# Shaping a minibinder for a Hymenobacter STAS/SEC14 protein

The target is a STAS/SEC14 domain-containing protein from Hymenobacter.

Target sequence: MRLLAQTSCLRIQYDDQHQWLYAQWYGALNEAVAKEGCALLLEHQRAQQTSKLLNDNILITRPWAEGISWGAREWLPAMAKAGLRYLAWVYSPHLLSRLVFDQSQLDVVFPIATAFDDVAQAVEWLQNQQPEVGAPLRTKQW

Starting minibinder: MSPEFKRSIAKQERMFERGLRRRNIVLALVAYNNALNLAEDATDPRDKDVAERFAAEFKRRATAHARRYVRDGEKLRLSLAFLAQ

The predicted pose of the binder on its target:
Amino acid sequence: MRLLAQTSCLRIQYDDQHQWLYAQWYGALNEAVAKEGCALLLEHQRAQQTSKLLNDNILITRPWAEGISWGAREWLPAMAKAGLRYLAWVYSPHLLSRLVFDQSQLDVVFPIATAFDDVAQAVEWLQNQQPEVGAPLRTKQW
Amino acid sequence: MSPEFKRSIAKQERMFERGLRRRNIVLALVAYNNALNLAEDATDPRDKDVAERFAAEFKRRATAHARRYVRDGEKLRLSLAFLAQ
Repeated sequence: MRLLAQTSCLRIQYDDQHQWLYAQWYGALNEAVAKEGCALLLEHQRAQQTSKLLNDNILITRPWAEGISWGAREWLPAMAKAGLRYLAWVYSPHLLSRLVFDQSQLDVVFPIATAFDDVAQAVEWLQNQQPEVGAPLRTKQW
Repeated sequence: MSPEFKRSIAKQERMFERGLRRRNIVLALVAYNNALNLAEDATDPRDKDVAERFAAEFKRRATAHARRYVRDGEKLRLSLAFLAQ
């Protein structure tokens, strides 16, 4: 893996073997660092245009959650517009993590997202997803 | 109060009220979580006191709302467990 960026609460690496971004969040988040991390991750997604993202929250000790509609209406659509098709989400141990993830998926078509309790299961699922190069885009995402 | 704190706490209050109005307990729980974080991170004791007061009120109201209106058993159990922390 190649290190692309690191902040106080987020490490972004490129996985050369699997050709995806690996984002690892950690520590006690607040509004500023969560927004900074999301913006930074989008920046690298735009630069790399990968179809897959491993988003690992297992080391978060205190979450900050943007409102559910911001994530679903702003960040995820922007990631999808930057080529993201499949998102493997590793839960933090914090109870809110499951509730927020499930709620955020209600209206999102891409990326196709699935959540896991551990990184190994997330990697296994993600590596088996087939990028659909040239597939028709759904119009409601645009 | 700093302008950044005022904006953030007002956002949590609007999200909380929307959550209760729409019977969406998850929005209320996010507002509660974020108010707790604002209190923990506050450097101005007046901001800390304000954030703690919002968190306490959100906890009380979200608990009552969840018991009355959340019908999904697992969602209710998780919501009450989170609120009890």

The structures here are computed rather than measured, so read every effect on binding as a prediction.

## Helix 2 and its surroundings

The first mutant puts histidine in place of the binder's Tyr69, and computed binding stays about level. Neither ring makes lasting contact with the target from this spot on helix 3, so the starting design is kept.

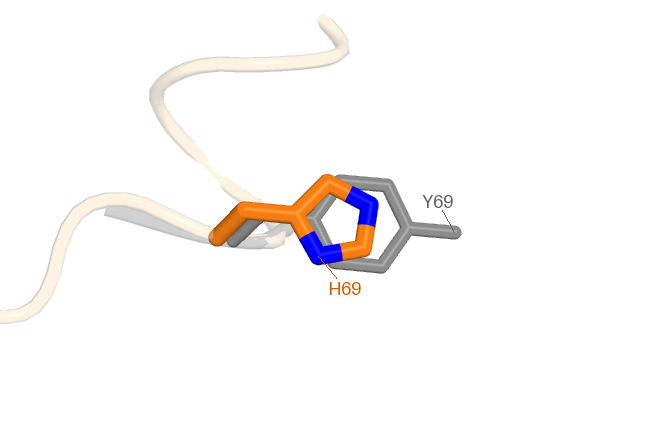
Histidine (orange) in place of Tyr69 (gray), with no target residue near enough to be drawn in blue. Here and below, any dashes link polar atoms that lie close in one sampled model; the text goes by what most predictions agree on, which may be fewer bonds.

With phenylalanine in place of Val26, on binder helix 2, the modelled interaction gets weaker. The ring meets the same target residues as valine: Ile68, Leu99, Val100 and Gln103. However, binder Val30 loses touch with target Leu96, suggesting that the extra bulk props the helix away.

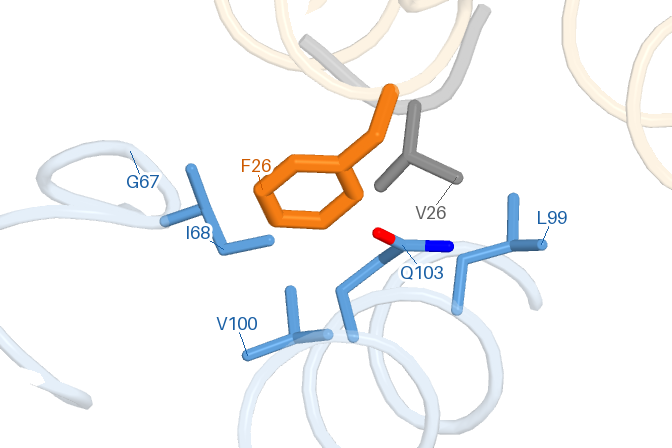
Phenylalanine in place of Val26, beside target Ile68, Leu99, Val100 and Gln103.

Lysine in place of the binder's Val30 is expected to hurt badly. Valine rests against target Ala65 and Leu96, whereas the mutant cannot be placed reliably on the target. A long, charged side chain is probably hard to bury against this nonpolar surface.

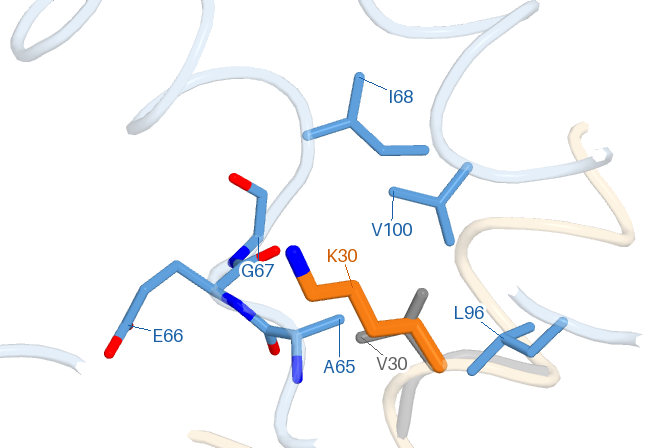
Lysine in place of Val30, overlaid on the earlier pose near target Ala65, Glu66 and Leu96.

Pairing aspartate in place of Asn37 with isoleucine in place of Leu78 sends computed binding sharply down. Binder Asn37 lies against target Arg62 and Trp64, hydrogen bonding to Arg62 and the Pro63 backbone, while Leu78, on helix 4, touches target Leu99. The mutant has no dependable binding arrangement. Aspartate lacks asparagine's hydrogen bond donor, which may matter, but either change could be responsible.

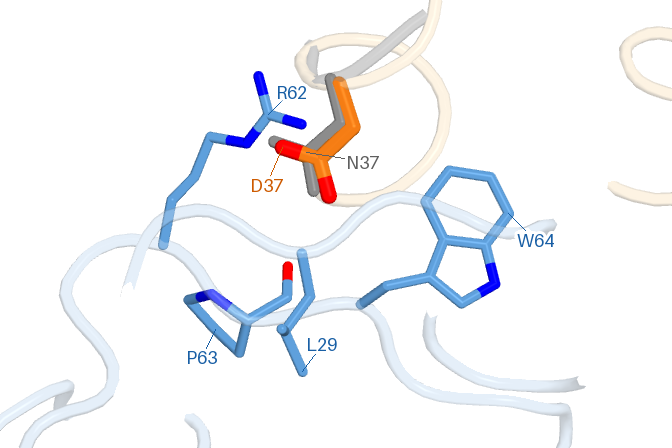
Aspartate in place of Asn37, overlaid on the earlier pose near target Arg62, Pro63 and Trp64.

## Helix 4 and the target's His94 to Gln103 stretch

Serine in place of Glu40, together with isoleucine in place of Phe82, leaves the modelled interaction about as strong as before. Binder position 40 gives up its salt bridge to target Arg62, and position 82 keeps target Leu95 and Leu96 but loses His94. Gains elsewhere, including a hydrogen bond from binder Asn34 to target Glu66, may compensate. Neither change is kept.

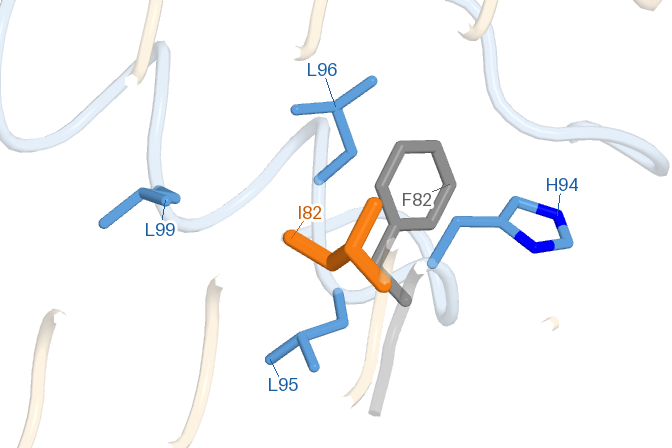
Isoleucine in place of Phe82, with target His94, Leu95, Leu96 and Leu99.

The next mutant has aspartate in place of Glu57 and tyrosine in place of Phe82, and computed binding goes up substantially. Position 57, on binder helix 3, has no stable target contact either way. Tyrosine covers target His94, Leu95 and Leu96 as phenylalanine did, while adding a polar hydroxyl.

Elsewhere, binder Asn24 gains a hydrogen bond to target Gln103, and binder Val30 and Leu78 reach target Glu66 and Arg98, respectively. Binder Ser8 and Lys11 let go of target Glu31, and Lys11 escapes the like charge of target Lys35. Tyrosine may seat the binder better, though its effect cannot be separated from the aspartate's. Both changes carry forward in the best design so far.

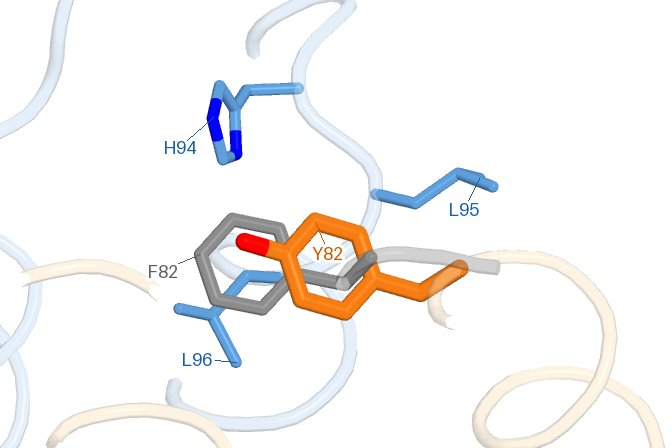
Tyrosine in place of Phe82, against target His94, Leu95 and Leu96.

On this new background, isoleucine in place of Leu78 makes the modelled interaction much weaker. The binder's leucine spans target Arg98 and Leu99, but isoleucine reaches only Leu99. The two are equal in size, so the likely problem is shape: isoleucine branches closer to the backbone.

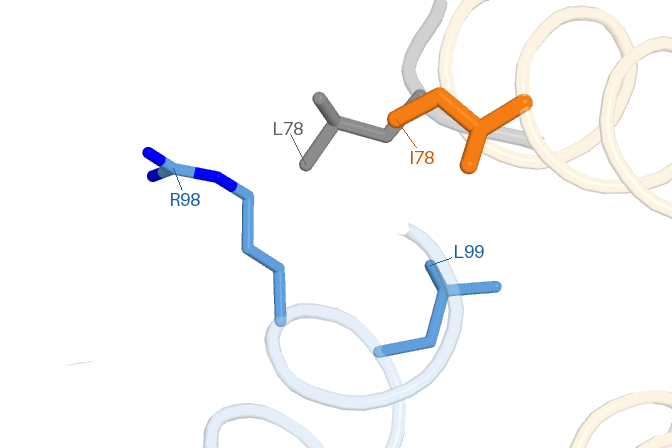
Isoleucine in place of Leu78, beside target Arg98 and Leu99.

Tryptophan in place of Gln85, the binder's last residue, is expected to hurt. Glutamine only grazes target Leu95, and tryptophan merely brushes target His94. The large ring finds little to bury itself against, though such faint contacts do not explain the loss.

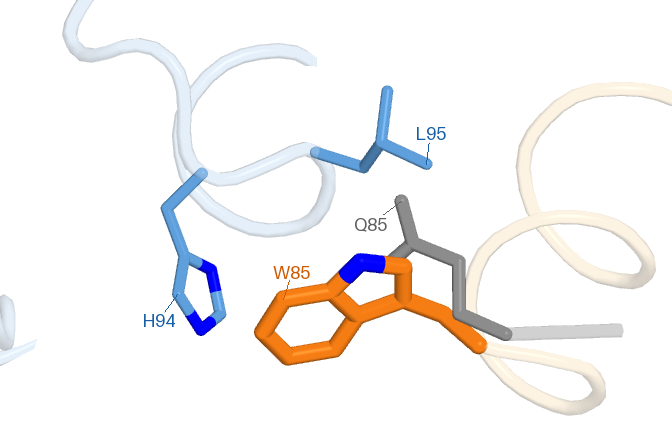
Tryptophan in place of Gln85, near target His94 and Leu95.

With isoleucine in place of Leu29 and glutamine in place of Tyr82, computed binding drops steeply. Binder position 29 still touches target Leu96. Gln82 hydrogen bonds to the backbone of target Pro93 and Leu95 but loses Leu96; the binder shifts, and its Leu78 leaves target Arg98 and Leu99. The new hydrogen bonds seem a poor trade for that packing, although neither change is tested alone.

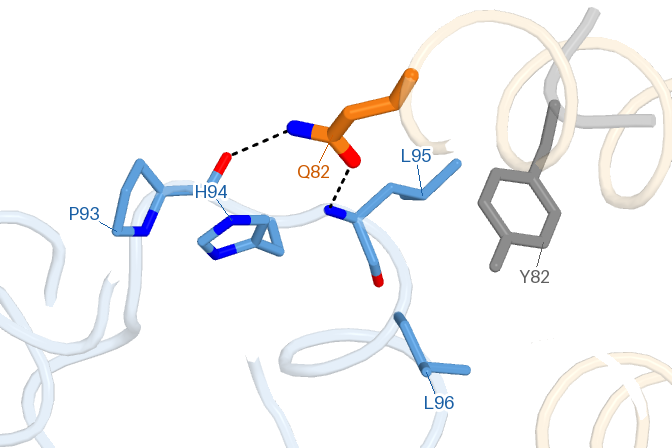
Glutamine in place of Tyr82 near target Pro93 through Leu96, with the old binder overlaid on the new pose.

Histidine in place of Asn24, in a binder loop, greatly weakens the modelled interaction. Asparagine hydrogen bonds to target Gln103, whereas histidine just leans on it, and binder Val30 loses target Glu66. The ring probably cannot reproduce the small amide's bonding geometry.

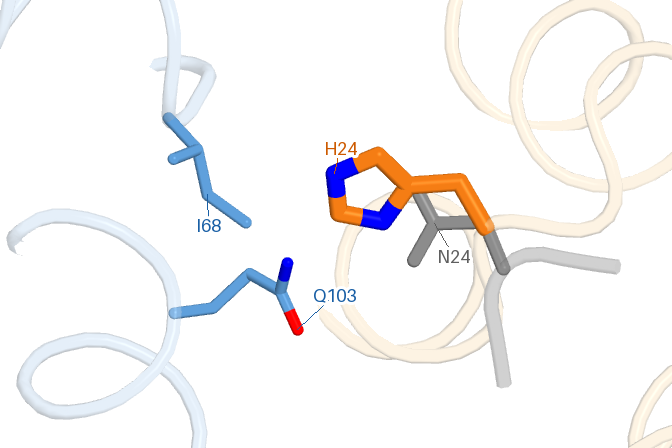
Histidine in place of Asn24, with target Ile68 and Gln103.

Back at the binder's tail, isoleucine in place of Gln85 is expected to hurt considerably. Both residues only skim target Leu95, so the local contacts offer no explanation. Farther away, binder Asn24, Val30 and Leu78 lose their respective links to target Gln103, Glu66 and Arg98.

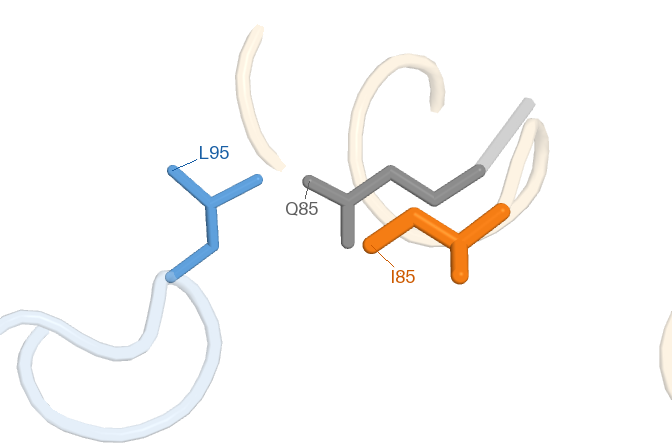
Isoleucine in place of Gln85 near target Leu95, with the old binder overlaid on the new pose.

Proline in place of the binder's Leu29 brings computed binding far down. Leucine sits against target Leu96, which proline scarcely reaches, and the same links to target Gln103, Glu66 and Arg98 disappear. Proline also lacks the backbone hydrogen that holds a helix together, so it may distort helix 2.

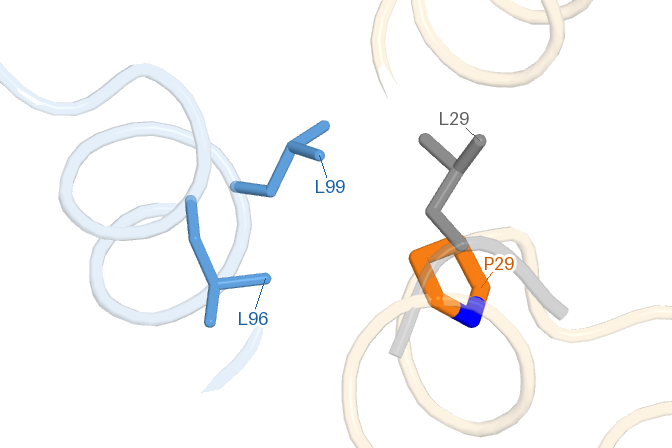
Proline in place of Leu29, near target Leu96 and Leu99.

When the binder takes isoleucine in place of Val26 and arginine in place of Leu78, the modelled interaction gets far weaker. Ile26 keeps valine's contacts with target Leu99, Val100 and Gln103. Arg78 still touches Leu99 but brings a positive charge close to target Arg98. Repulsion is a plausible cause, though added bulk at position 26 could contribute.

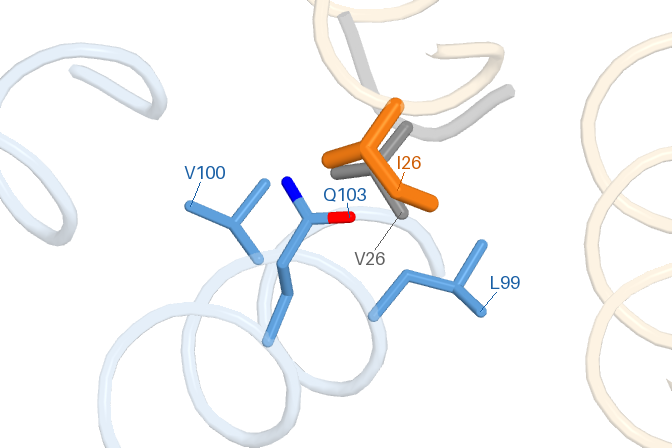
Isoleucine in place of Val26, beside target Leu99, Val100 and Gln103.

Tryptophan in place of Ala81, on binder helix 4, is expected to hurt a great deal. Alanine hardly reaches target Leu95. Tryptophan settles onto it, but binder Tyr82 loses that same leucine and binder Leu78 loses target Arg98. The big ring appears to displace its neighbours.

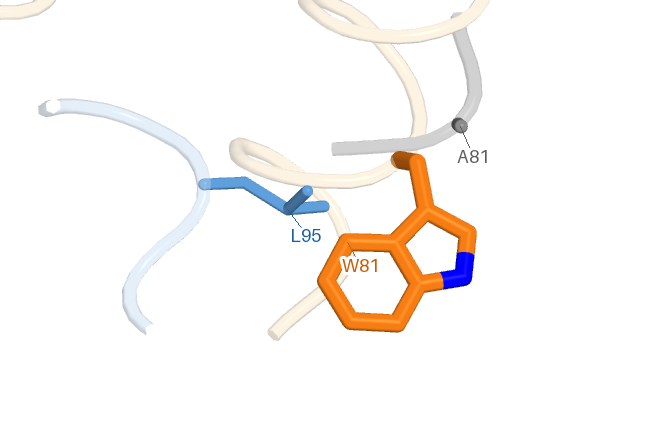
Tryptophan in place of Ala81, next to target Leu95.

## The target's Arg62 to Glu66 stretch and the interface rim

With tyrosine in place of both Val30 and Asn33 on binder helix 2, computed binding goes down heavily. Both original residues touch target Leu96. The tyrosines make broader contacts, including hydrogen bonds to the backbone of target Ala65 and Pro63. Yet binder Val26 comes off target Leu99 and Val100, and binder Asn24 loses target Gln103, as if the rings wedge that end of the helix away.

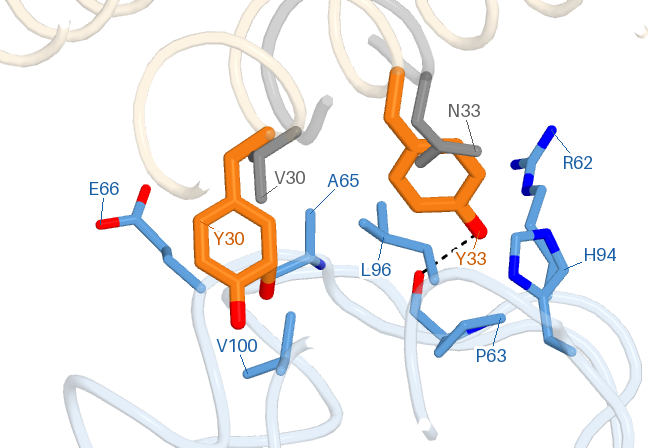
Tyrosines in place of Val30 and Asn33, among target Pro63, Ala65, Glu66, His94 and Leu96.

Alanine in place of the binder's Ser79 leaves the modelled interaction much weaker. Either residue makes only glancing contact with target Leu99. Binder Asn24 and Val30 lose target Gln103 and Glu66, but the contacts do not reveal why removing a hydroxyl on helix 4 has that effect.

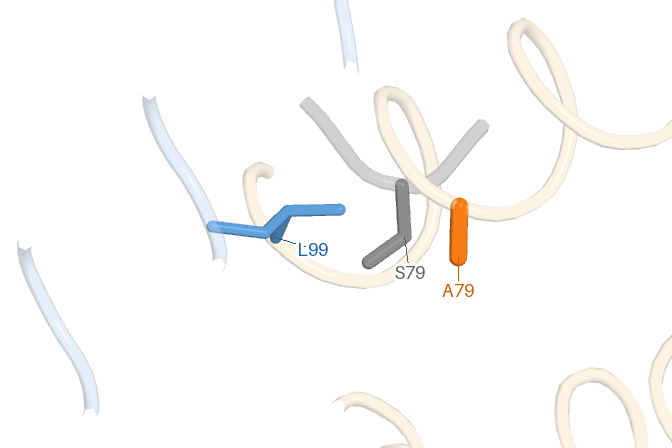
Alanine in place of Ser79, near target Leu99.

Tyrosine in place of Asn37, on binder helix 2, is expected to help. In the best design so far, asparagine simply rests against target Arg62. Tyrosine keeps that contact and adds a hydrogen bond to the backbone of target Pro63. Its ring likely suits arginine's flat end while giving the hydroxyl enough reach to meet the loop. This change carries forward.

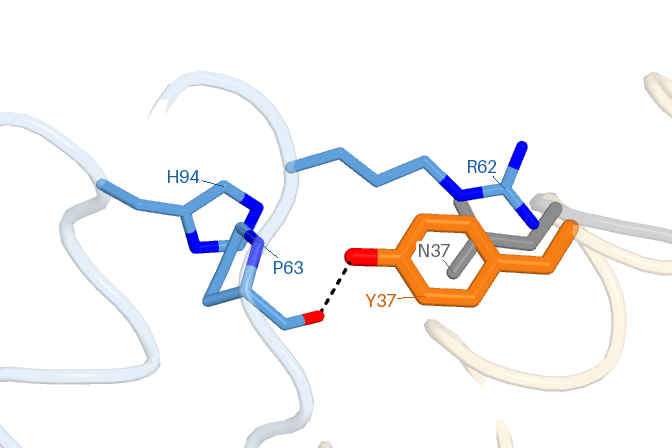
Tyrosine in place of Asn37, with target Arg62, Pro63 and His94.

Given valine in place of the binder's Ala81, computed binding is essentially unchanged. Valine makes fuller contact with target Leu95 and, unlike tryptophan, costs its neighbours nothing. There seems to be room for a modest side chain but no clear reward, so alanine stays.

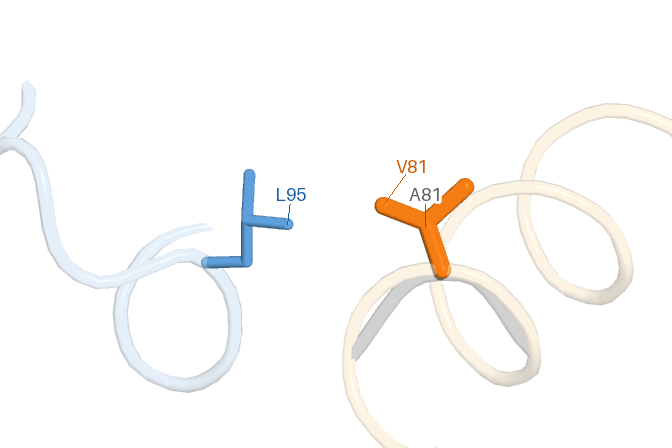
Valine in place of Ala81, next to target Leu95.

Histidine in place of the binder's Glu40 is expected to make little difference, and it is not kept. The salt bridge to target Arg62 gives way to a faint touch. Binder Asp41 also pairs with that arginine, which may make the glutamate dispensable.

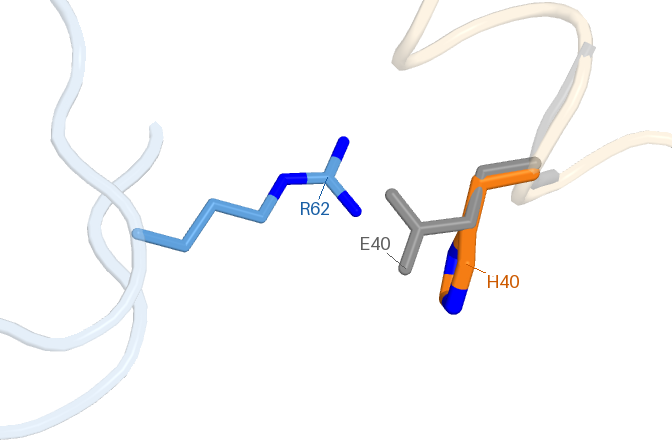
Histidine in place of Glu40, near target Arg62.

## The whole interface

The best design overall has tyrosine in place of Asn37, aspartate in place of Glu57 and tyrosine in place of Phe82. Its modelled interaction is far stronger than the starting design's, and its interface is predicted with confidence.

Final minibinder: MSPEFKRSIAKQERMFERGLRRRNIVLALVAYNNALYLAEDATDPRDKDVAERFAADFKRRATAHARRYVRDGEKLRLSLAYLAQ

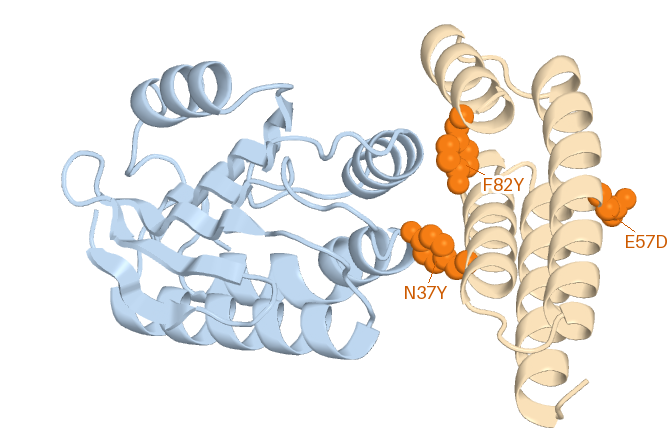
The final complex, with the target pale blue, the binder pale orange and the side chains that differ from the start as orange spheres.

The predictions favor a binder whose helices 2 and 4 fit closely over the nonpolar patch of target Leu95, Leu96, Leu99 and Val100. On helix 2, that means compact side chains at Val26, Val30 and Asn33, with leucine at 29. On helix 4, it means leucine at 78, reaching target Arg98 and Leu99, and a ring at 82 covering target His94 through Leu96. Tyrosine fares best there, with the caveat that it arrives alongside binder Asp57.

Around that patch, the predictions favor well-placed polar groups: binder Asn24 bonding to target Gln103, and binder Tyr37 lying on target Arg62 while bonding to the Pro63 backbone. Binder Asn34, Asp41 and Lys75 also pair with target Glu66, Arg62 and Gln103, respectively, though their importance is untested. Binder position 40 tolerates histidine, and 81 tolerates valine.

The binder changes to avoid, by these predictions, are large rings at 26, at 81 or at 30 and 33 together, lysine at 30, proline at 29, histidine at 24, and isoleucine or probably arginine at 78. Ser79 and Gln85 are best left alone despite their slight contacts. Across these models, a new contact tends not to pay when it costs the packing already in place.